Interviewer: The target is a metallo-beta-lactamase domain-containing protein from a Verrucomicrobiota bacterium.

Target sequence: MQVAHAIGRLLVIRIEGAAEGEFALYHPDDAGTLIVGDALINFDPHGFTLLPRKYCTNQKQMIQSLRRLLDLDFARIFFAHGNPIMIRAREQLESLLDS

Starting minibinder: EEELLEELIEFGLENGMSESSFKALAIAVAIHVASSNGEAISEISKALVRKYYKELLEMEKEYEKR

This is the structural model for those sequences.
Amino acid sequence: MQVAHAIGRLLVIRIEGAAEGEFALYHPDDAGTLIVGDALINFDPHGFTLLPRKYCTNQKQMIQSLRRLLDLDFARIFFAHGNPIMIRAREQLESLLDS
Amino acid sequence: EEELLEELIEFGLENGMSESSFKALAIAVAIHVASSNGEAISEISKALVRKYYKELLEMEKEYEKR
Repeated sequence: MQVAHAIGRLLVIRIEGAAEGEFALYHPDDAGTLIVGDALINFDPHGFTLLPRKYCTNQKQMIQSLRRLLDLDFARIFFAHGNPIMIRAREQLESLLDS
Repeated sequence: EEELLEELIEFGLENGMSESSFKALAIAVAIHVASSNGEAISEISKALVRKYYKELLEMEKEYEKR
């Protein structure tokens, strides 16, 4: 089920399988930016990681939801909590999901 | 700008958005405003993000008074 919803230039995307009520947003300008809630985390010292399995309602489903984000072009990811990724963000997400 | 915020908060409340996802909304609004003004997204200030997050929290309170 596609769970993307357009509001103006933003796409609002539900991240199924994460914690309750987790969404990401996408803004297409300037090579694209993804903005995520807690499904993806980038805190020191652990770095760029998935929401730990114990907090997921269904981690496999969350990973599938996150893989669909790779259909978008984005150079950056901003996080609700953590340091943004400012370069080659799509490739870094793809690498995380393939590990 | 205010119209976008209102649509986003209504969507978020109707769809059970988490607190972390509401923070993501505030960031997304800041990015949208910077893009609309021709500003570099890499230079989004923390102050601007806090401004929109505060506005979203105020709108949430107004919505719940009903």

Designer: All structures and binding outcomes here are computed predictions, not measurements.

Interviewer: Suppose the first trial introduces L8K, A28D and I31V into the binder. Leu8 touches target Ile7 and Leu10, Ala28 meets target Leu10, Leu25 and Ile35, and Ile31 spans target His27, Thr33, Ile35 and Phe78. What happens to binding?

Designer: It probably weakens, so the starting design remains the current lead. Lys8 keeps its neighbours, Val31 retains only target Phe78, and Asp28 hydrogen-bonds to target His27 but leaves Leu25 and Ile35. Placing charges against hydrophobic residues may be the cost.

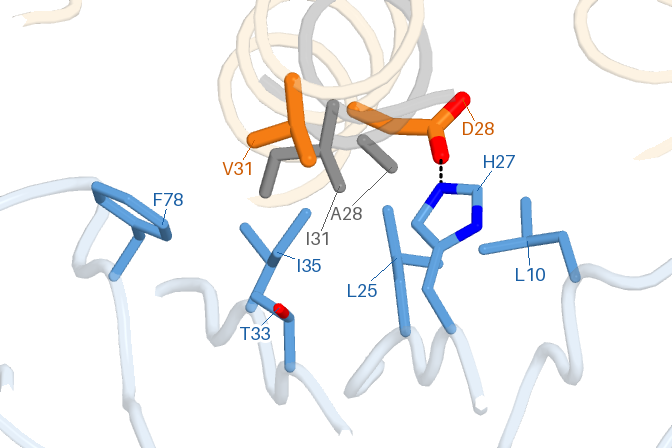
A28D and I31V near target Leu10, His27 and Phe78, with old side chains gray, new ones orange and target residues blue. These views use one predicted model apiece and draw its polar contacts as dashes; some don't hold up in repeat predictions, and the text doesn't count them.

Interviewer: Is the interaction reinforced by S18N and A24T? The binder's loop residue Ser18 hydrogen-bonds to target Gly21 and Glu22, while Ala24 rests against target Ile35 and Val36.

Designer: It is likely left as is, and neither is kept. Asn18 also reaches the backbone of target Glu20, and Thr24 keeps alanine's partners. Both modest enlargements seem to fit.

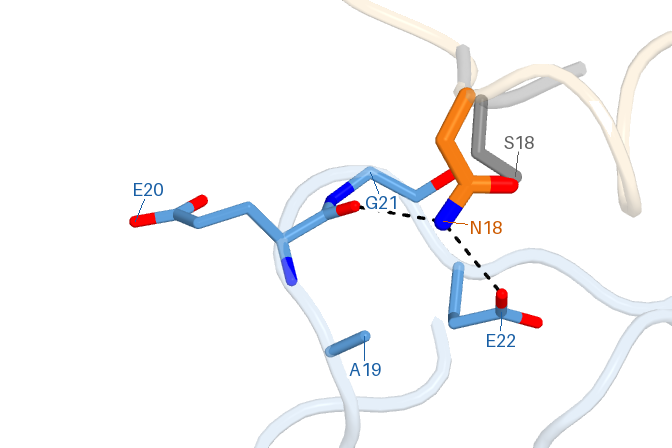
S18N beside target Glu20, Gly21 and Glu22.

Interviewer: Does binding get worse or better with S18N and S35I? Binder Ser35, on the second helix, hydrogen-bonds to target Asp29.

Designer: Better, most likely, and this becomes the current lead. Asn18 again reaches target Glu20, while Ile35 trades its predecessor's hydrogen bond for contact with target His27, Asp29 and Asp30. That broader coverage may help, though S35I is not tested alone.

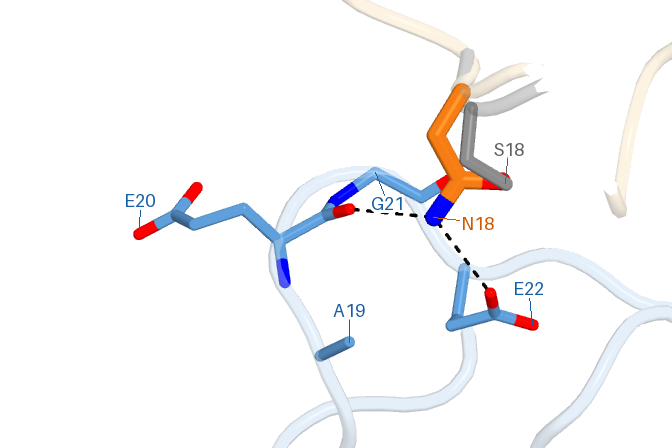
S18N beside the target loop from Ala19 to Glu22.

Interviewer: Suppose we add E1M, I31V and A34V. Of these binder residues, only Ile31 steadily touches the target, at His27, Ile35 and Phe78.

Designer: Binding would likely improve, and all three carry forward. Val31 meets target His27 and Thr33, binder Ile44 gains target Phe78, and Met1 and Val34 make no lasting contact. The contacts don't clearly explain the gain.

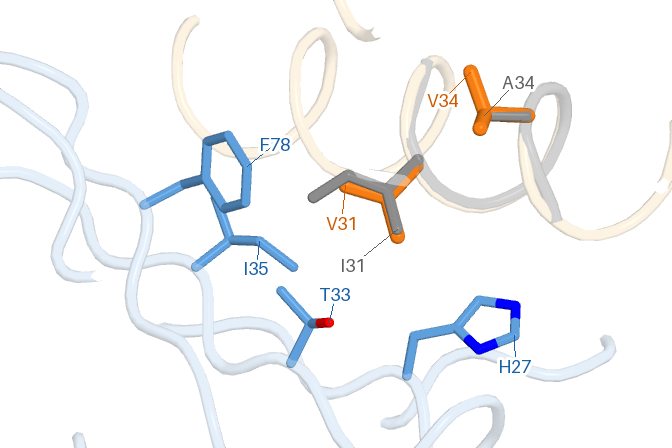
I31V and A34V with target His27, Thr33, Ile35 and Phe78.

Interviewer: Do S20G, A24E, H32S and I35L reinforce the interaction? Binder Ser20 hydrogen-bonds to target Glu22, and Ala24 sits against target Ile35 and Val36. Binder His32 touches target Arg9 and His27, and Ile35 touches target His27 and Asp29.

Designer: No, it is likely undermined severely. Gly20 and Ser32 only graze the target, while Leu35 keeps its partners. Glu24 hydrogen-bonds to the backbone of target Gly37 but lies near target Glu22, so repulsion may compound the lost contacts.

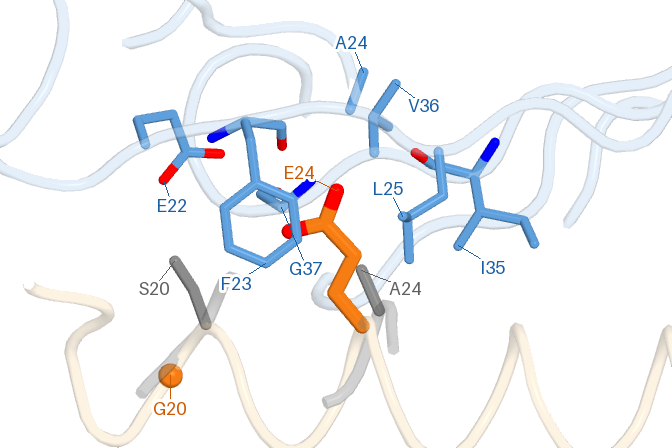
A24E and S20G near target Glu22, Ile35 and Gly37.

Interviewer: Is binding worse or better with F11L, N15R, V31A and H32N? Binder Phe11 covers target His5, Ile7, Val12 and Phe23, and Asn15 has a backbone hydrogen bond with target Arg14. Val31 and His32 both touch target His27.

Designer: Far worse, most likely. No reliable bound arrangement emerges, so there are no new contacts to read. Shrinking hydrophobic side chains on both helices could be responsible, as could putting arginine near target Arg14.

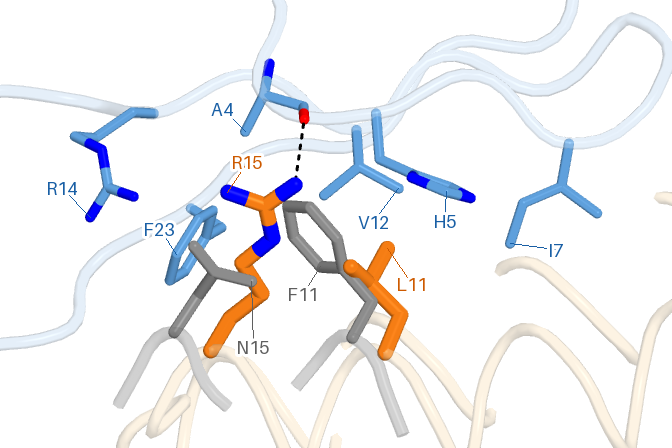
F11L and N15R near target His5, Val12, Arg14 and Phe23.

Interviewer: Suppose L4F, N18Q and A24Q go in. Binder Leu4 touches target Ile7, Asn18 grips target Glu20 through Glu22, and Ala24 faces target Ile35 and Val36.

Designer: Binding would probably weaken. Phe4 keeps target Ile7, and Gln24 hydrogen-bonds to the backbone of target Phe23 and Ile35, but Gln18 loses hold of the loop. Glutamine may be too long at 18, at 24, or at both.

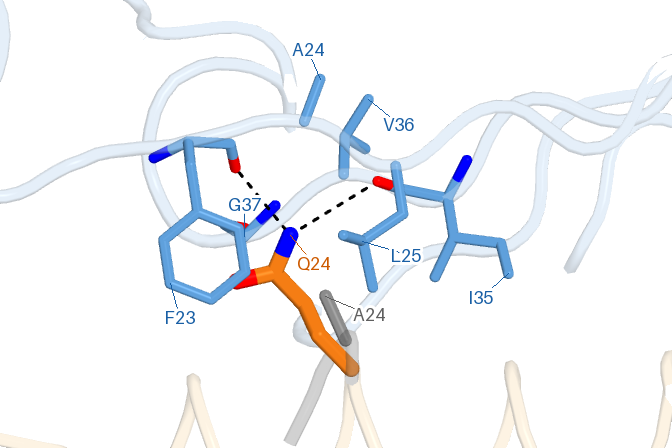
A24Q among target Phe23, Ile35, Val36 and Gly37.

Interviewer: Do N18S, H32E, I35V and E39I reinforce the interaction? Binder Asn18 holds that same loop, His32 meets target Arg9 and His27, Ile35 meets target His27 and Asp29, and Glu39 has no steady partner.

Designer: It is likely left as is, so the current lead stays. Ser18 still bonds to target Gly21 and Glu22, Val35 keeps its neighbours, and Ile39 remains unengaged. Glu32 forms a salt bridge with target Arg9, perhaps offset by lost packing elsewhere.

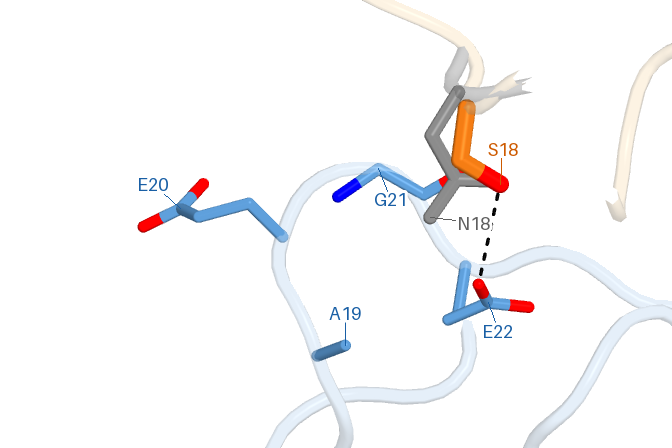
N18S beside target Glu20, Gly21 and Glu22.

Interviewer: Is binding worse or better with F11L, N15E and S21I? Binder Phe11 reaches from target His5 to Phe23, Asn15 meets target Arg14, and Ser21 hydrogen-bonds to the backbone of target Gly21 and Phe23.

Designer: Worse, most likely, although Glu15 gains a salt bridge with target Arg14. Leu11 loses target Phe23, and Ile21 touches target Glu22 and Phe23 without serine's hydrogen bonds. The missing ring and hydroxyl plausibly outweigh the new charge pair.

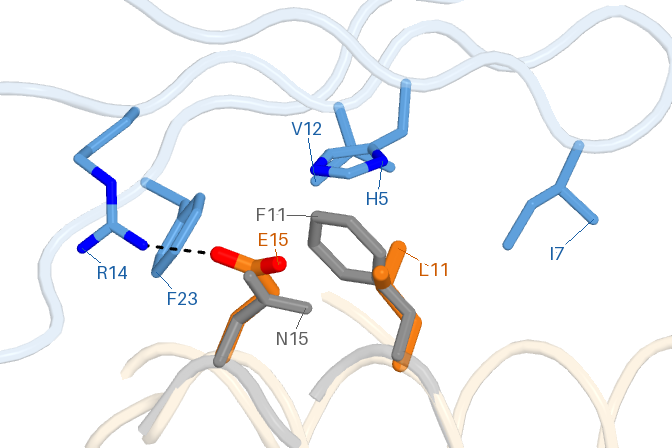
F11L and N15E near target His5, Arg14 and Phe23.

Interviewer: Suppose we introduce L25A, H32T, I44V and E60R. Binder Leu25 touches target Leu25, His32 meets target Arg9 and His27, Ile44 touches target Phe78, and Glu60 has no steady contact.

Designer: Binding would likely improve, making this the current lead. Ala25 and Val44 keep their partners, Thr32 touches only target His27, and Arg60 stays unengaged. Binder Val31 gains target Phe78. Smaller side chains may let the helix settle better, but no single mutation can take credit.

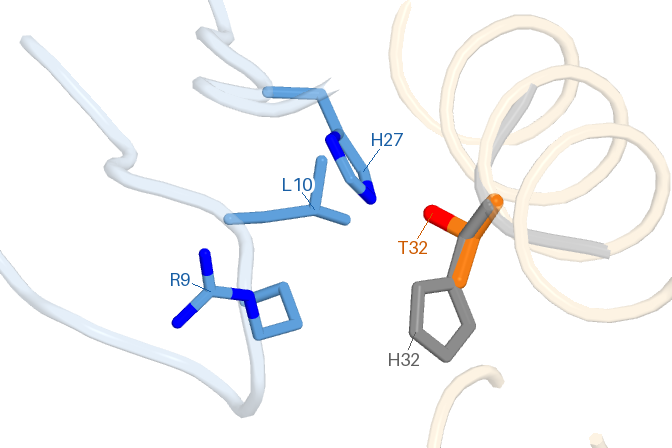
H32T near target Arg9, Leu10 and His27.

Interviewer: Do E7R and S42E reinforce the interaction? Binder Glu7 leans on target Ile7, while Ser42 has no regular partner.

Designer: It is likely left as is, and neither is kept. Arg7 still touches target Ile7, and Glu42 reaches target Met86. Neither charge finds an opposite one on the target, which may explain the indifference.

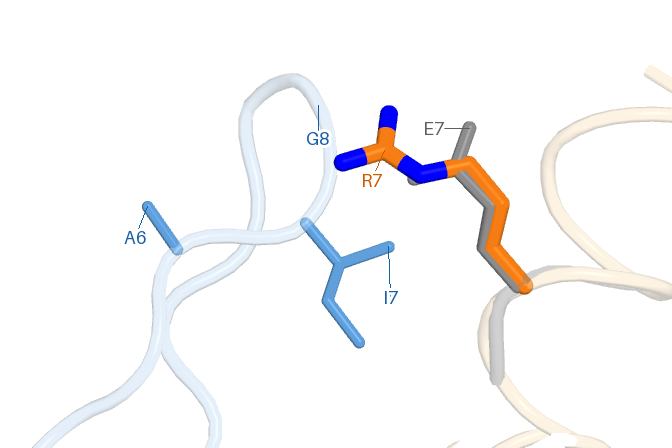
E7R beside target Ala6, Ile7 and Gly8.

Interviewer: Is binding worse or better if that pair comes with G12A? Binder Gly12 makes no steady contact.

Designer: Most likely neither, so the current lead stands. Ala12 also stays clear, Glu42 again meets target Met86, and Arg7 adds a hydrogen bond to the backbone of target Ala6. A presumably exposed bond like that may be worth little.

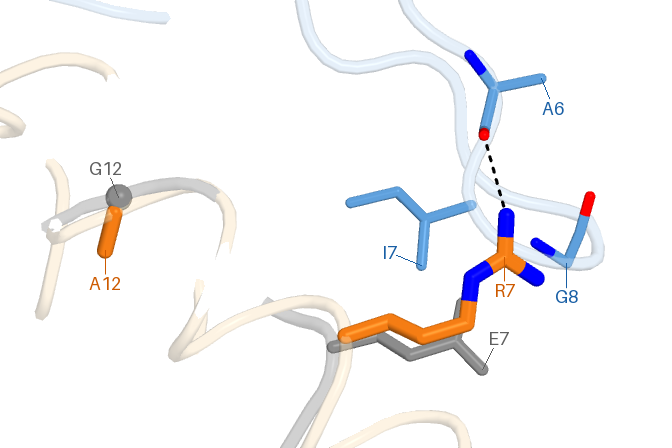
E7R and G12A with target Ala6, Ile7 and Gly8.

Interviewer: Suppose E7R comes with K61D and Y63F instead. Both of those binder residues lie on the third helix, with no lasting target contact.

Designer: Probably little change at all, and none carries forward. Asp61 and Phe63 remain off the interface, and Arg7 touches target Ile7. That contact probably uses the hydrocarbon stem that arginine and glutamate both have.

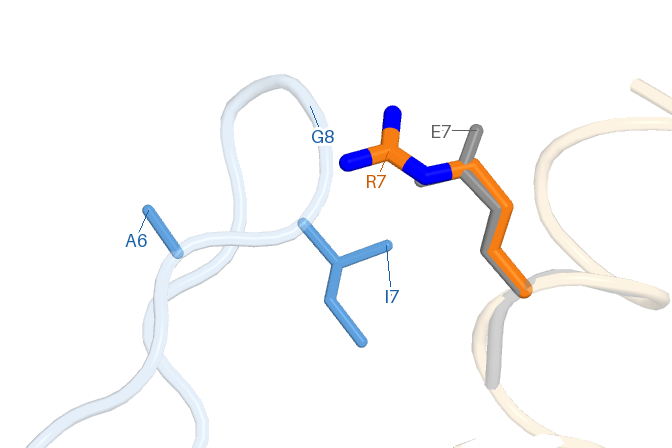
E7R next to target Ile7 and its neighbours Ala6 and Gly8.

Interviewer: Do K23R, A25G and A28K reinforce the interaction? Binder Lys23 hydrogen-bonds to the backbone of target Ala80, Ala25 touches target Leu25, and Ala28 nestles among target Leu10, Leu25 and Ile35.

Designer: No, it is likely undermined. Arg23 keeps the bond, but Gly25 scarcely reaches its partner. Lys28 bonds to the backbone of target Arg9 and Tyr26, while binder Leu4 and Leu8 lose target Ile7. As with aspartate, position 28 seems ill suited to a larger, charged residue, and glycine may also loosen the helix.

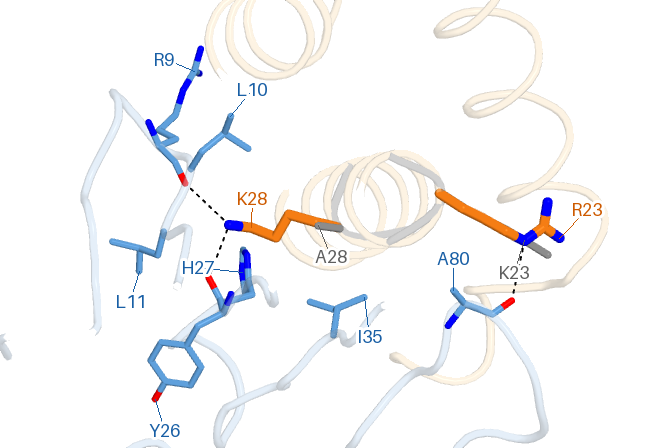
A28K and K23R with target Arg9, Tyr26, His27 and Ala80.

Interviewer: Is binding worse or better with E7F, L8E and S21D? Binder Glu7 and Leu8 touch target Ile7, and Ser21 bonds to the backbone of target Gly21 and Phe23.

Designer: Far worse, most likely, and the binder cannot be placed with any certainty. Glu8 would bring charge to a hydrophobic patch, and Asp21 would lack serine's hydroxyl while sitting near target Glu22. Either could contribute.

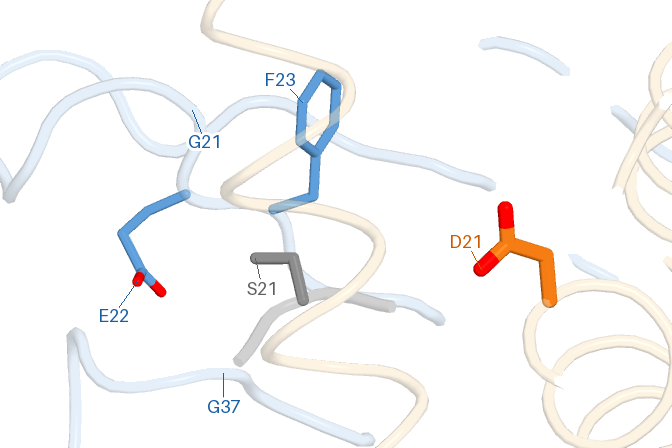
S21D laid onto the current lead's pose, near target Gly21, Glu22 and Phe23.

Interviewer: Suppose we make S20A, V31M and I41V. Binder Ser20 hydrogen-bonds to target Glu22, Val31 touches target His27, Thr33 and Phe78, and Ile41 meets target Arg76 and Phe78.

Designer: Probably little change, so the current lead stays. Ala20 loses the bond but still touches target Gly37 and Asp38. Met31 adds target Ile35, and Val41 gains a backbone hydrogen bond with target Asp30. These sites appear to accept some variation.

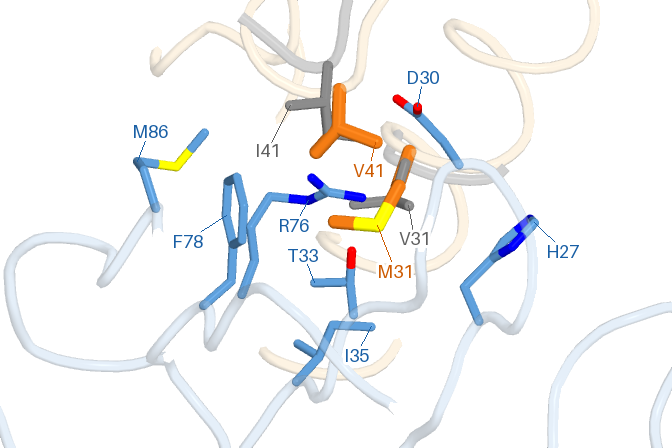
I41V and V31M near target His27, Asp30, Arg76 and Phe78.

Interviewer: Which design is best overall?

Designer: The one from the tenth trial, carrying E1M, S18N, L25A, I31V, H32T, A34V, S35I, I44V and E60R. It is predicted to bind far better than the start, with a confidently modelled interface.

Final sequence: MEELLEELIEFGLENGMNESSFKAAAIAVAVTVVISNGEAISEVSKALVRKYYKELLEMRKEYEKR

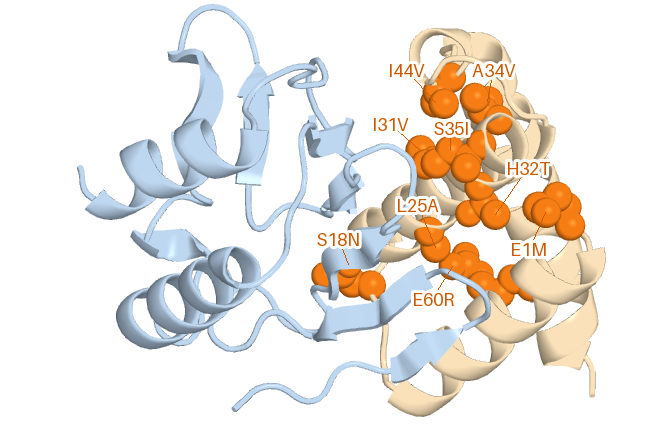
The final complex, with the target pale blue, the binder pale orange and side chains that differ from the start as orange spheres.

Interviewer: What does this target want from a binder?

Designer: The predictions favor hydrophobic cover for its strands and short polar residues at its Glu20 to Glu22 loop, though grouped mutations make each preference an inference. On the binder's first helix, that means leucines at 4 and 8 near target Ile7, and Phe11 over target Val12 and Phe23. At the loop, it means asparagine or serine at binder position 18 and serine at 21.

Along the second helix, they favor small residues at 24, 25 and 28, with Ile27 against target Ile35 and Phe78. Valine or methionine at 31, threonine at 32 and isoleucine or valine at 35 suit the area around target His27, while binder Ile41 and Val44 cover target Phe78.

They disfavor charges at binder positions 8, 21, 24 and 28, glutamine at 18 or 24, leucine at 11, and glycine at 20 or 25. An extra hydrogen bond or salt bridge is not expected to make up for a poorer fit.